An antibody Fv against an ArsR family regulator

An arginine on a helix, between a glutamate and a lysine, marks this site on an ArsR family transcriptional regulator from an Omnitrophica bacterium. No experimental affinities underlie this account: structures and outcomes alike are predictions.

Target: MVDTLSLTKSKIRRALLRLFFANPSQKYYLRELERKLGYSAGNIRRELLRLKEDELFTTQKTANLLYYSLNSSHPLFEELKSIVSKTTQDDRSLKKALSSVLLKKHG

Starting Fv: VH: DVQLQESGPGLVKPSQSLSLTCTVTGYYNFAFLLWNWIRQFPGNELEWMGYITGEGNTRYNPSLKSRISITRDTSKNQFFLQLNPVTTEDTATYYCARENVVSESEDYWGQGTLVTVSA VL: DIKMTQSPSLMSASPGEKVTMTCSASSSLYDNYWYQQKPRSSPKPWIYLTSKLASGVPARFSGSGSGTSYSLTISSMEAEDAATYYCQQVDSIPPTFGAGTKLEIK

In silico complex, binder last:
Amino acid sequence: MVDTLSLTKSKIRRALLRLFFANPSQKYYLRELERKLGYSAGNIRRELLRLKEDELFTTQKTANLLYYSLNSSHPLFEELKSIVSKTTQDDRSLKKALSSVLLKKHG
Amino acid sequence: DVQLQESGPGLVKPSQSLSLTCTVTGYYNFAFLLWNWIRQFPGNELEWMGYITGEGNTRYNPSLKSRISITRDTSKNQFFLQLNPVTTEDTATYYCARENVVSESEDYWGQGTLVTVSA
Amino acid sequence: DIKMTQSPSLMSASPGEKVTMTCSASSSLYDNYWYQQKPRSSPKPWIYLTSKLASGVPARFSGSGSGTSYSLTISSMEAEDAATYYCQQVDSIPPTFGAGTKLEIK
């Protein structure tokens, strides 16, 4: 069960959701995310670890390269994809929409 | 379709401030964009200077960190470079560039503006 | 900073020849990038993510490499390919460019 309250609290976590769901099959490495989002690598790494602990994100190592990607097998994947794709332009709208879904998924 | 145009003084004196404007036309979605400044020296060496995101986050080349400021006026579709103070080593062609972090095939560069720093 | 070293600095090729130029990085990269620049023009994105062609780039171009070693190849040289090519890394800030390879037509 994803800790749904944690998805709405971090601007960086919402930015990661927006980027990854803009290209759901894409994978990214940490320094790439730092450059693309403009947040520090340390703060992004902390949020990636939380998203991985919730099983929303997964990692893969290929020839000593570490990538992050969405876990398309997650029970919430399609619901989150729909929400994020409709709110990619506005963080406030994303935060509100995520709060609505997360209350519904209280179990 | 999307166009970027650099503008500002072409001649600046040493120890003064260089100020450039990038004007963006051809409206597109501003999400997922990095607004970059890059310069090219007379020997053709390229140097990335920094960027600003649509959310206002900035990242700068450490070699310029005490002298550079990049800002944005979203109401005018403009972003700005300030470099202060300048020396003759700052003579270069200055480019603004829009980078799409989701689709890298949609990157656009301005035509560049030459800035000469001379006494 | 990651230093990008391009080789050769200058080369020429006849129409139809295969052209290969190289770029090495001072530390291992995830991917590299290439730009084409012609006189009095801005650099144009050419190859991204090591091997993907930017919009409008002819299929005769290809990119390859991994780790610290990358290359740009033209399978059959055409006159319009005469330009200077720059490689770039974006793995760490600051992004850095190589000094360029100038390609001339014979």

Numbering is sequential along each chain. Binder residues carry VH or VL, and all others are the target's. Each variant is built on and compared with the reference, the best design so far.

The first variant is VH Y51V + VL Y30A + VL P95S. VH Tyr51 hydrogen-bonds to the Arg35 backbone, VL Tyr30 lies against Tyr29, Leu65 and Tyr67, and VL Pro95 grazes Arg35. Once these substitutions are made, predicted binding is far looser, with no reliable pose. Losing two aromatic rings may be responsible, but the effects cannot be separated.

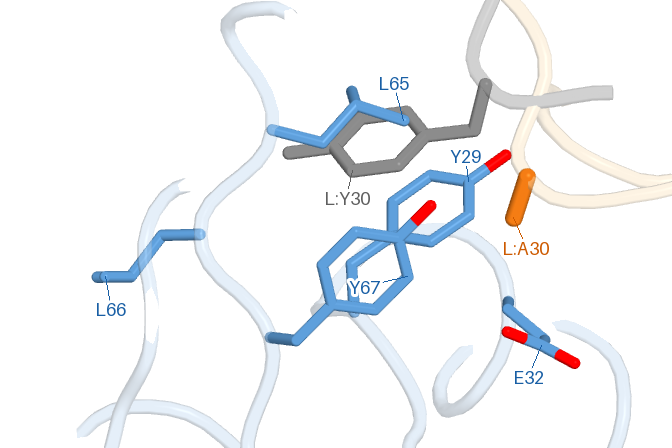
VL Y30A near Tyr29, Leu65 and Tyr67, with the old side chain gray, the new one orange and target residues blue. Here and below, any dashes link polar atoms that lie close in one sampled model; the text follows the consensus of the predictions, so the two can differ.

VH A31I enlarges a CDR-H1 residue that touches Gln89. Applied to this binder, it yields about the same predicted affinity. Isoleucine also reaches Arg18, so there seems to be room here but little reward for filling it. It is not kept.

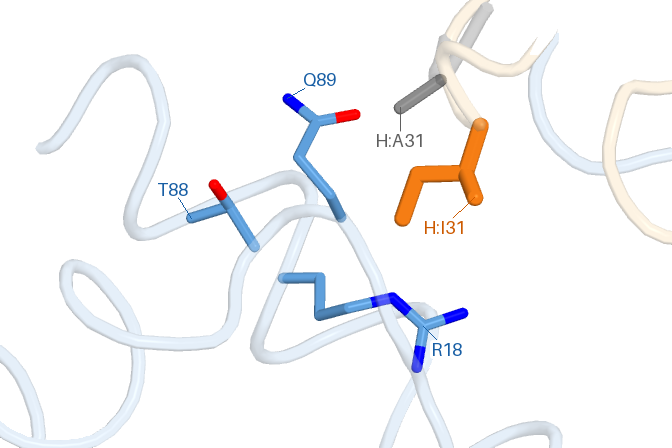
VH A31I with Arg18, Thr88 and Gln89.

In VH F32Q + L34E + V101W, VH Phe32 starts against Arg18, Ala22 and Thr88, VH Leu34 brushes Arg35 and Lys36, and VH Val101 meets Lys36 through packing and a backbone hydrogen bond. With these changes, the binder is expected to bind far less avidly. No dependable pose emerges; added polarity in CDR-H1 or bulk in CDR-H3 could be the cause.

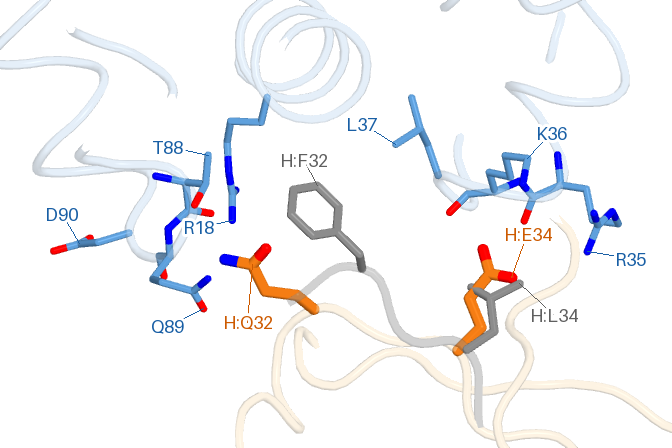
VH F32Q and L34E on the reference pose, near Arg18, Arg35 and Lys36.

VH V101I alone adds one methylene to that Lys36 contact. The modelled complex is far weaker than the reference, and its geometry is uncertain. The contacts do not explain so large an effect.

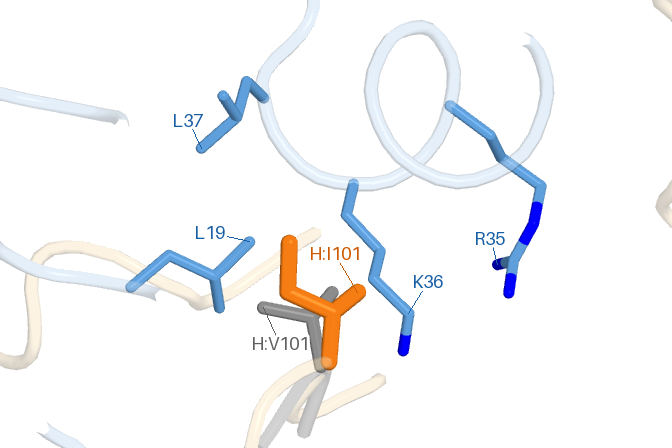
VH V101I on the reference pose, near Leu19, Lys36 and Leu37.

VH F32Y adds a hydroxyl to the ring lying against Arg18, Ala22 and Thr88. The prediction is that it greatly weakens binding. No trustworthy pose remains, perhaps because the hydroxyl is crowded or loses its water without finding a partner.

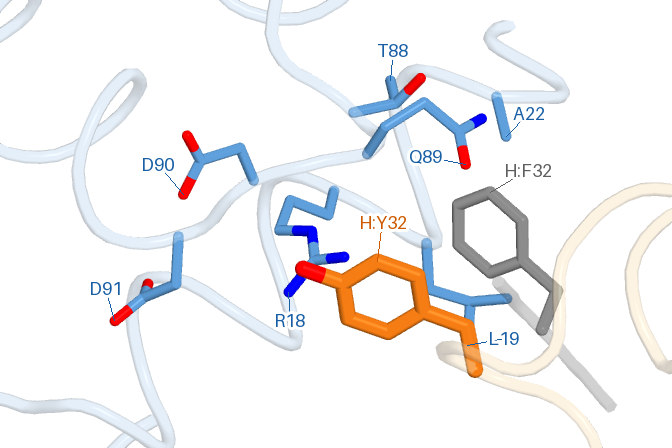
VH F32Y on the reference pose, near Arg18, Ala22 and Thr88.

VL D31Q removes a charge from a CDR-L1 residue with no lasting target contact. On this prediction, binding is about the same. Glutamine finds no partner either, and the reference stands.

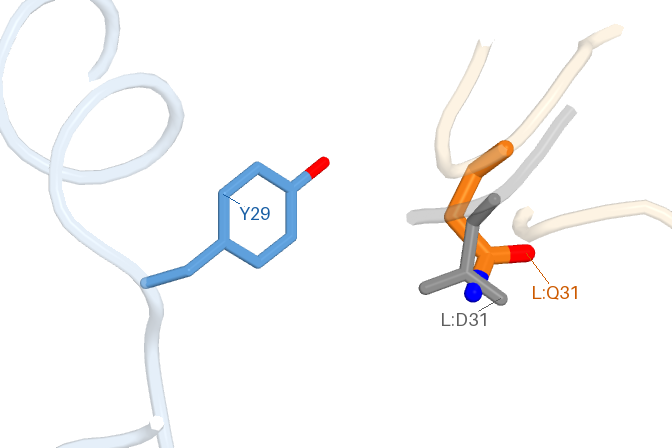
VL D31Q near Tyr29.

VH F32Y + VH V101E + VL Y33W alters the ring beside Arg18, the valine against Lys36 and a tyrosine without persistent target contact. Once they are introduced, computed binding is far looser and the pose unresolved. VH F32Y does as much alone, so little is learned about the other two.

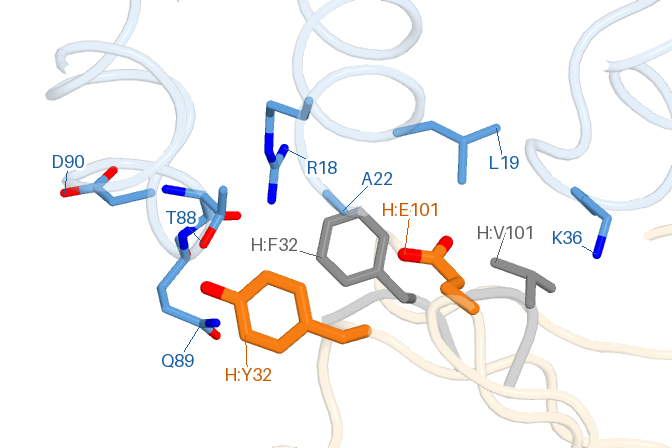
VH F32Y and V101E on the reference pose, near Arg18, Ala22 and Lys36.

VH F32D + VH E55D + VL Y30K changes the same phenylalanine, a glutamate salt-bridged to Arg18, and the tyrosine against Tyr29, Leu65 and Tyr67. The set yields a far looser predicted binder with no credible pose. Putting charges in place of two packed rings is plausibly costly, although no substitution is isolated.

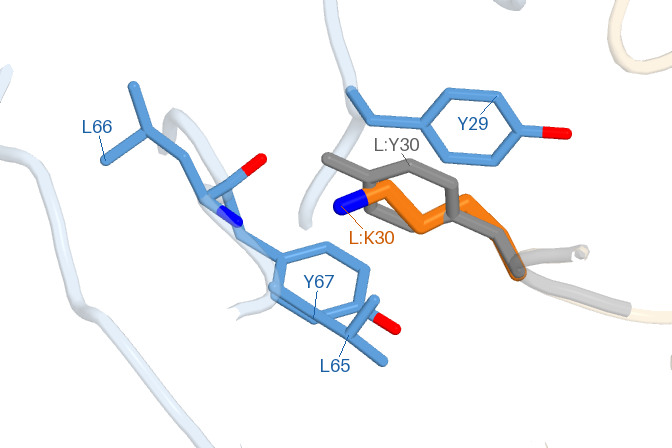
VL Y30K on the reference pose, near Tyr29, Leu65 and Tyr67.

VH N29I replaces a CDR-H1 asparagine that only skims Gln89. With it, the binder is expected to bind far less avidly, and cannot be placed with confidence. So faint a contact does not account for this; the asparagine may instead help shape its loop.

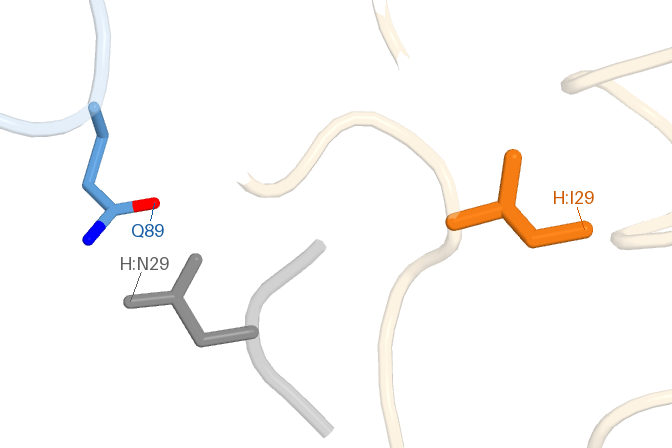
VH N29I on the reference pose, near Gln89.

VH A31I + VL Y30N + VL D31Q involves the alanine at Gln89, the tyrosine against Tyr29, Leu65 and Tyr67, and the unengaged aspartate. The modelled complex is tighter, and this variant becomes the reference. VL Asn30 hydrogen-bonds to Glu32 and the Lys27 backbone while still touching Tyr67. VH Ile31 meets Ala15 and Arg18, and VL Gln31 stays free.

The surrounding contacts shift too. VH Phe32 leaves Ala22 and Thr88 for Leu37, VH Glu55 loses its bridge to Arg18, and VL Asp91 gains a backbone hydrogen bond with Glu32. The asparagine's short amide suits these polar neighbors, and the other two substitutions are neutral singly, but the gain may require the combination.

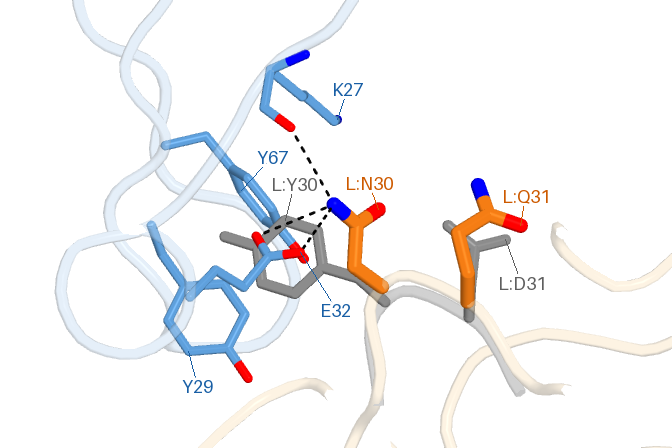
VL Y30N and D31Q near Lys27, Glu32 and Tyr67, with the old binder laid onto the new pose.

VH E99T + VL N30Y + VL I93L changes a glutamate salt-bridged to Arg35, the asparagine bonded to Lys27 and Glu32, and an isoleucine against Arg35. The prediction is weaker binding. VL Leu93 still meets Arg35, but VH Thr99 does not, and VL Tyr30 exchanges the hydrogen bonds for packing against Tyr29 and Tyr67. Either polar loss could be responsible.

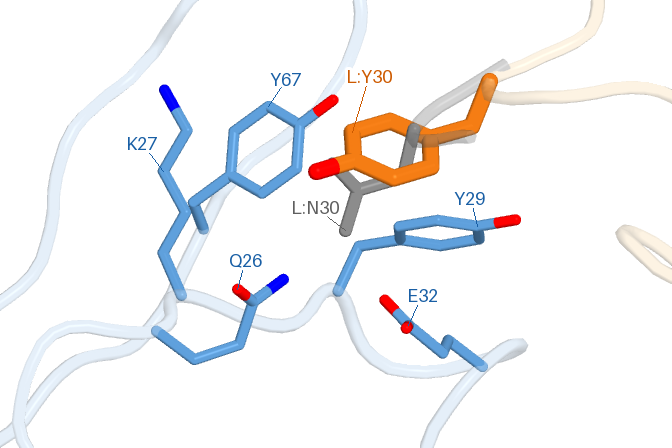
VL N30Y with Lys27, Tyr29, Glu32 and Tyr67.

VH E99Y alone replaces the CDR-H3 carboxylate paired with Arg35. On this prediction, binding is much weaker. The tyrosine only grazes the arginine. Both replacements at this position lose the salt bridge, suggesting that the charge matters, and the ring's bulk may add a further cost.

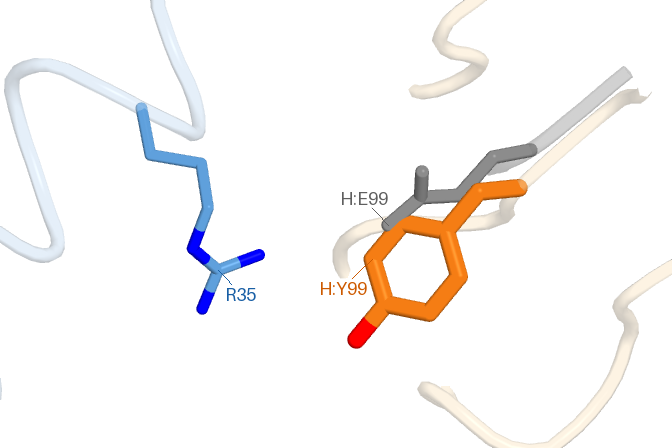
VH E99Y with Arg35.

VL V90I extends a CDR-L3 residue that rests against Arg35 and hydrogen-bonds to it through the backbone. Once the variant is adopted, the binder is predicted to bind more tightly, and it becomes the reference. Both contacts persist, and the extra methylene probably fits more snugly along the arginine's aliphatic stem.

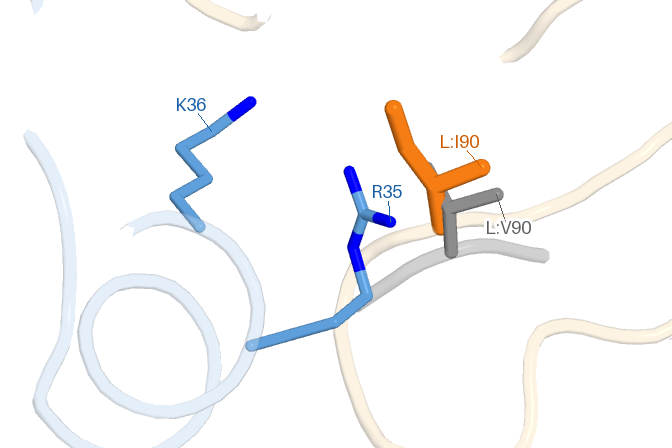
VL V90I with Arg35 and Lys36.

VH S103N changes a CDR-H3 serine that holds no steady contact with the target. It yields a tighter predicted binder and is carried forward. The asparagine is equally unengaged, but VH Val102 now reaches Leu19 and VH Glu55 meets Tyr39. An indirect effect on loop conformation is plausible.

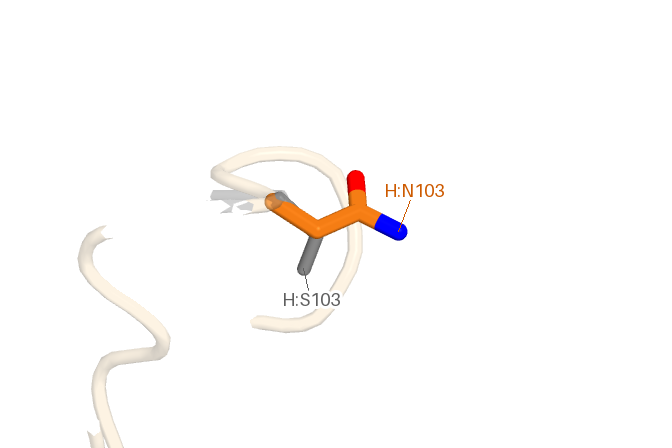
VH S103N, with no target residue close enough to be drawn.

VH V101I returns on this reference, where the valine still lies against Lys36. With it, the binder is expected to bind about as before, and it is not kept. Isoleucine preserves the contact. Its large cost in the starting design therefore seems to depend on the surrounding sequence or pose.

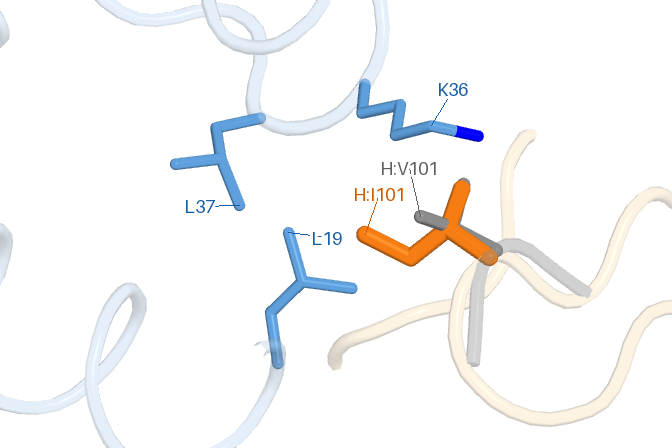
VH V101I with Leu19, Lys36 and Leu37.

VH N57Y replaces a CDR-H2 asparagine in light contact with Gly38 and Tyr39. The modelled complex is about as tight as the reference, which stands. The new ring leans on Tyr39 and VH Arg59 gains a hydrogen bond to the Gly38 backbone, yet these additions bring no evident benefit.

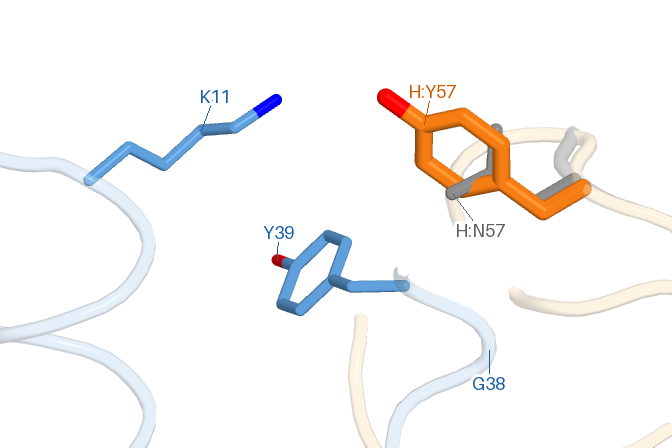
VH N57Y with Lys11, Gly38 and Tyr39.

VH E106D shortens a CDR-H3 acid with no regular target partner. The prediction is that binding is essentially unchanged. Aspartate keeps the charge and also stays clear of the target, and it is not retained.

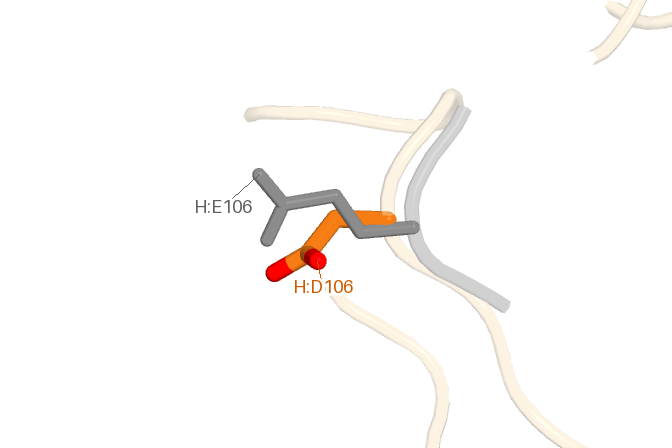
VH E106D, with no target residue near enough to be shown.

The best design carries VH A31I + VH S103N + VL Y30N + VL D31Q + VL V90I. It is predicted to bind far better than the starting Fv, with a confidently modelled interface.

Final Fv: VH: DVQLQESGPGLVKPSQSLSLTCTVTGYYNFIFLLWNWIRQFPGNELEWMGYITGEGNTRYNPSLKSRISITRDTSKNQFFLQLNPVTTEDTATYYCARENVVNESEDYWGQGTLVTVSA VL: DIKMTQSPSLMSASPGEKVTMTCSASSSLNQNYWYQQKPRSSPKPWIYLTSKLASGVPARFSGSGSGTSYSLTISSMEAEDAATYYCQQIDSIPPTFGAGTKLEIK

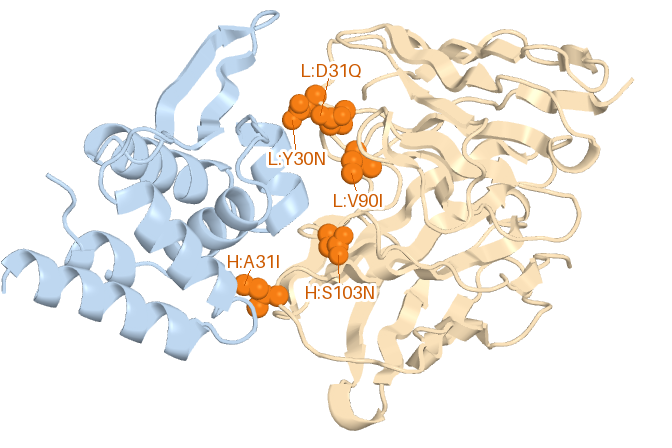
The final complex, with the target pale blue, the binder pale orange and the side chains that differ from the start as orange spheres.

The predictions favor a binder that surrounds Arg35. VH Glu99 supplies the countercharge, VH Tyr51 hydrogen-bonds to its backbone, and VL Ile90, Ile93 and Pro95 provide nonpolar packing, with isoleucine preferred to valine at VL 90. Further salt bridges join VH Glu104 to Lys36, VH Glu55 to Lys11 and VH Arg59 to Glu34, though none is tested in isolation.

On one flank, the models favor phenylalanine at VH 32, against Ala15, Arg18 and Leu37, with VH Val102 covering Leu19 and Ala22. On the other, they favor a small amide at VL 30 for Lys27 and Glu32, at least in the company of VH Ile31 and VL Gln31. Asparagine is preferred to serine at VH 103 despite making no steady contact. The predictions argue against removing the charge at VH 99 and, judging from the starting design, against a polar group at VH 32 or isoleucine at VH 29. Extra bulk at VH 31 or VH 57 adds contacts but, by itself, no predicted affinity.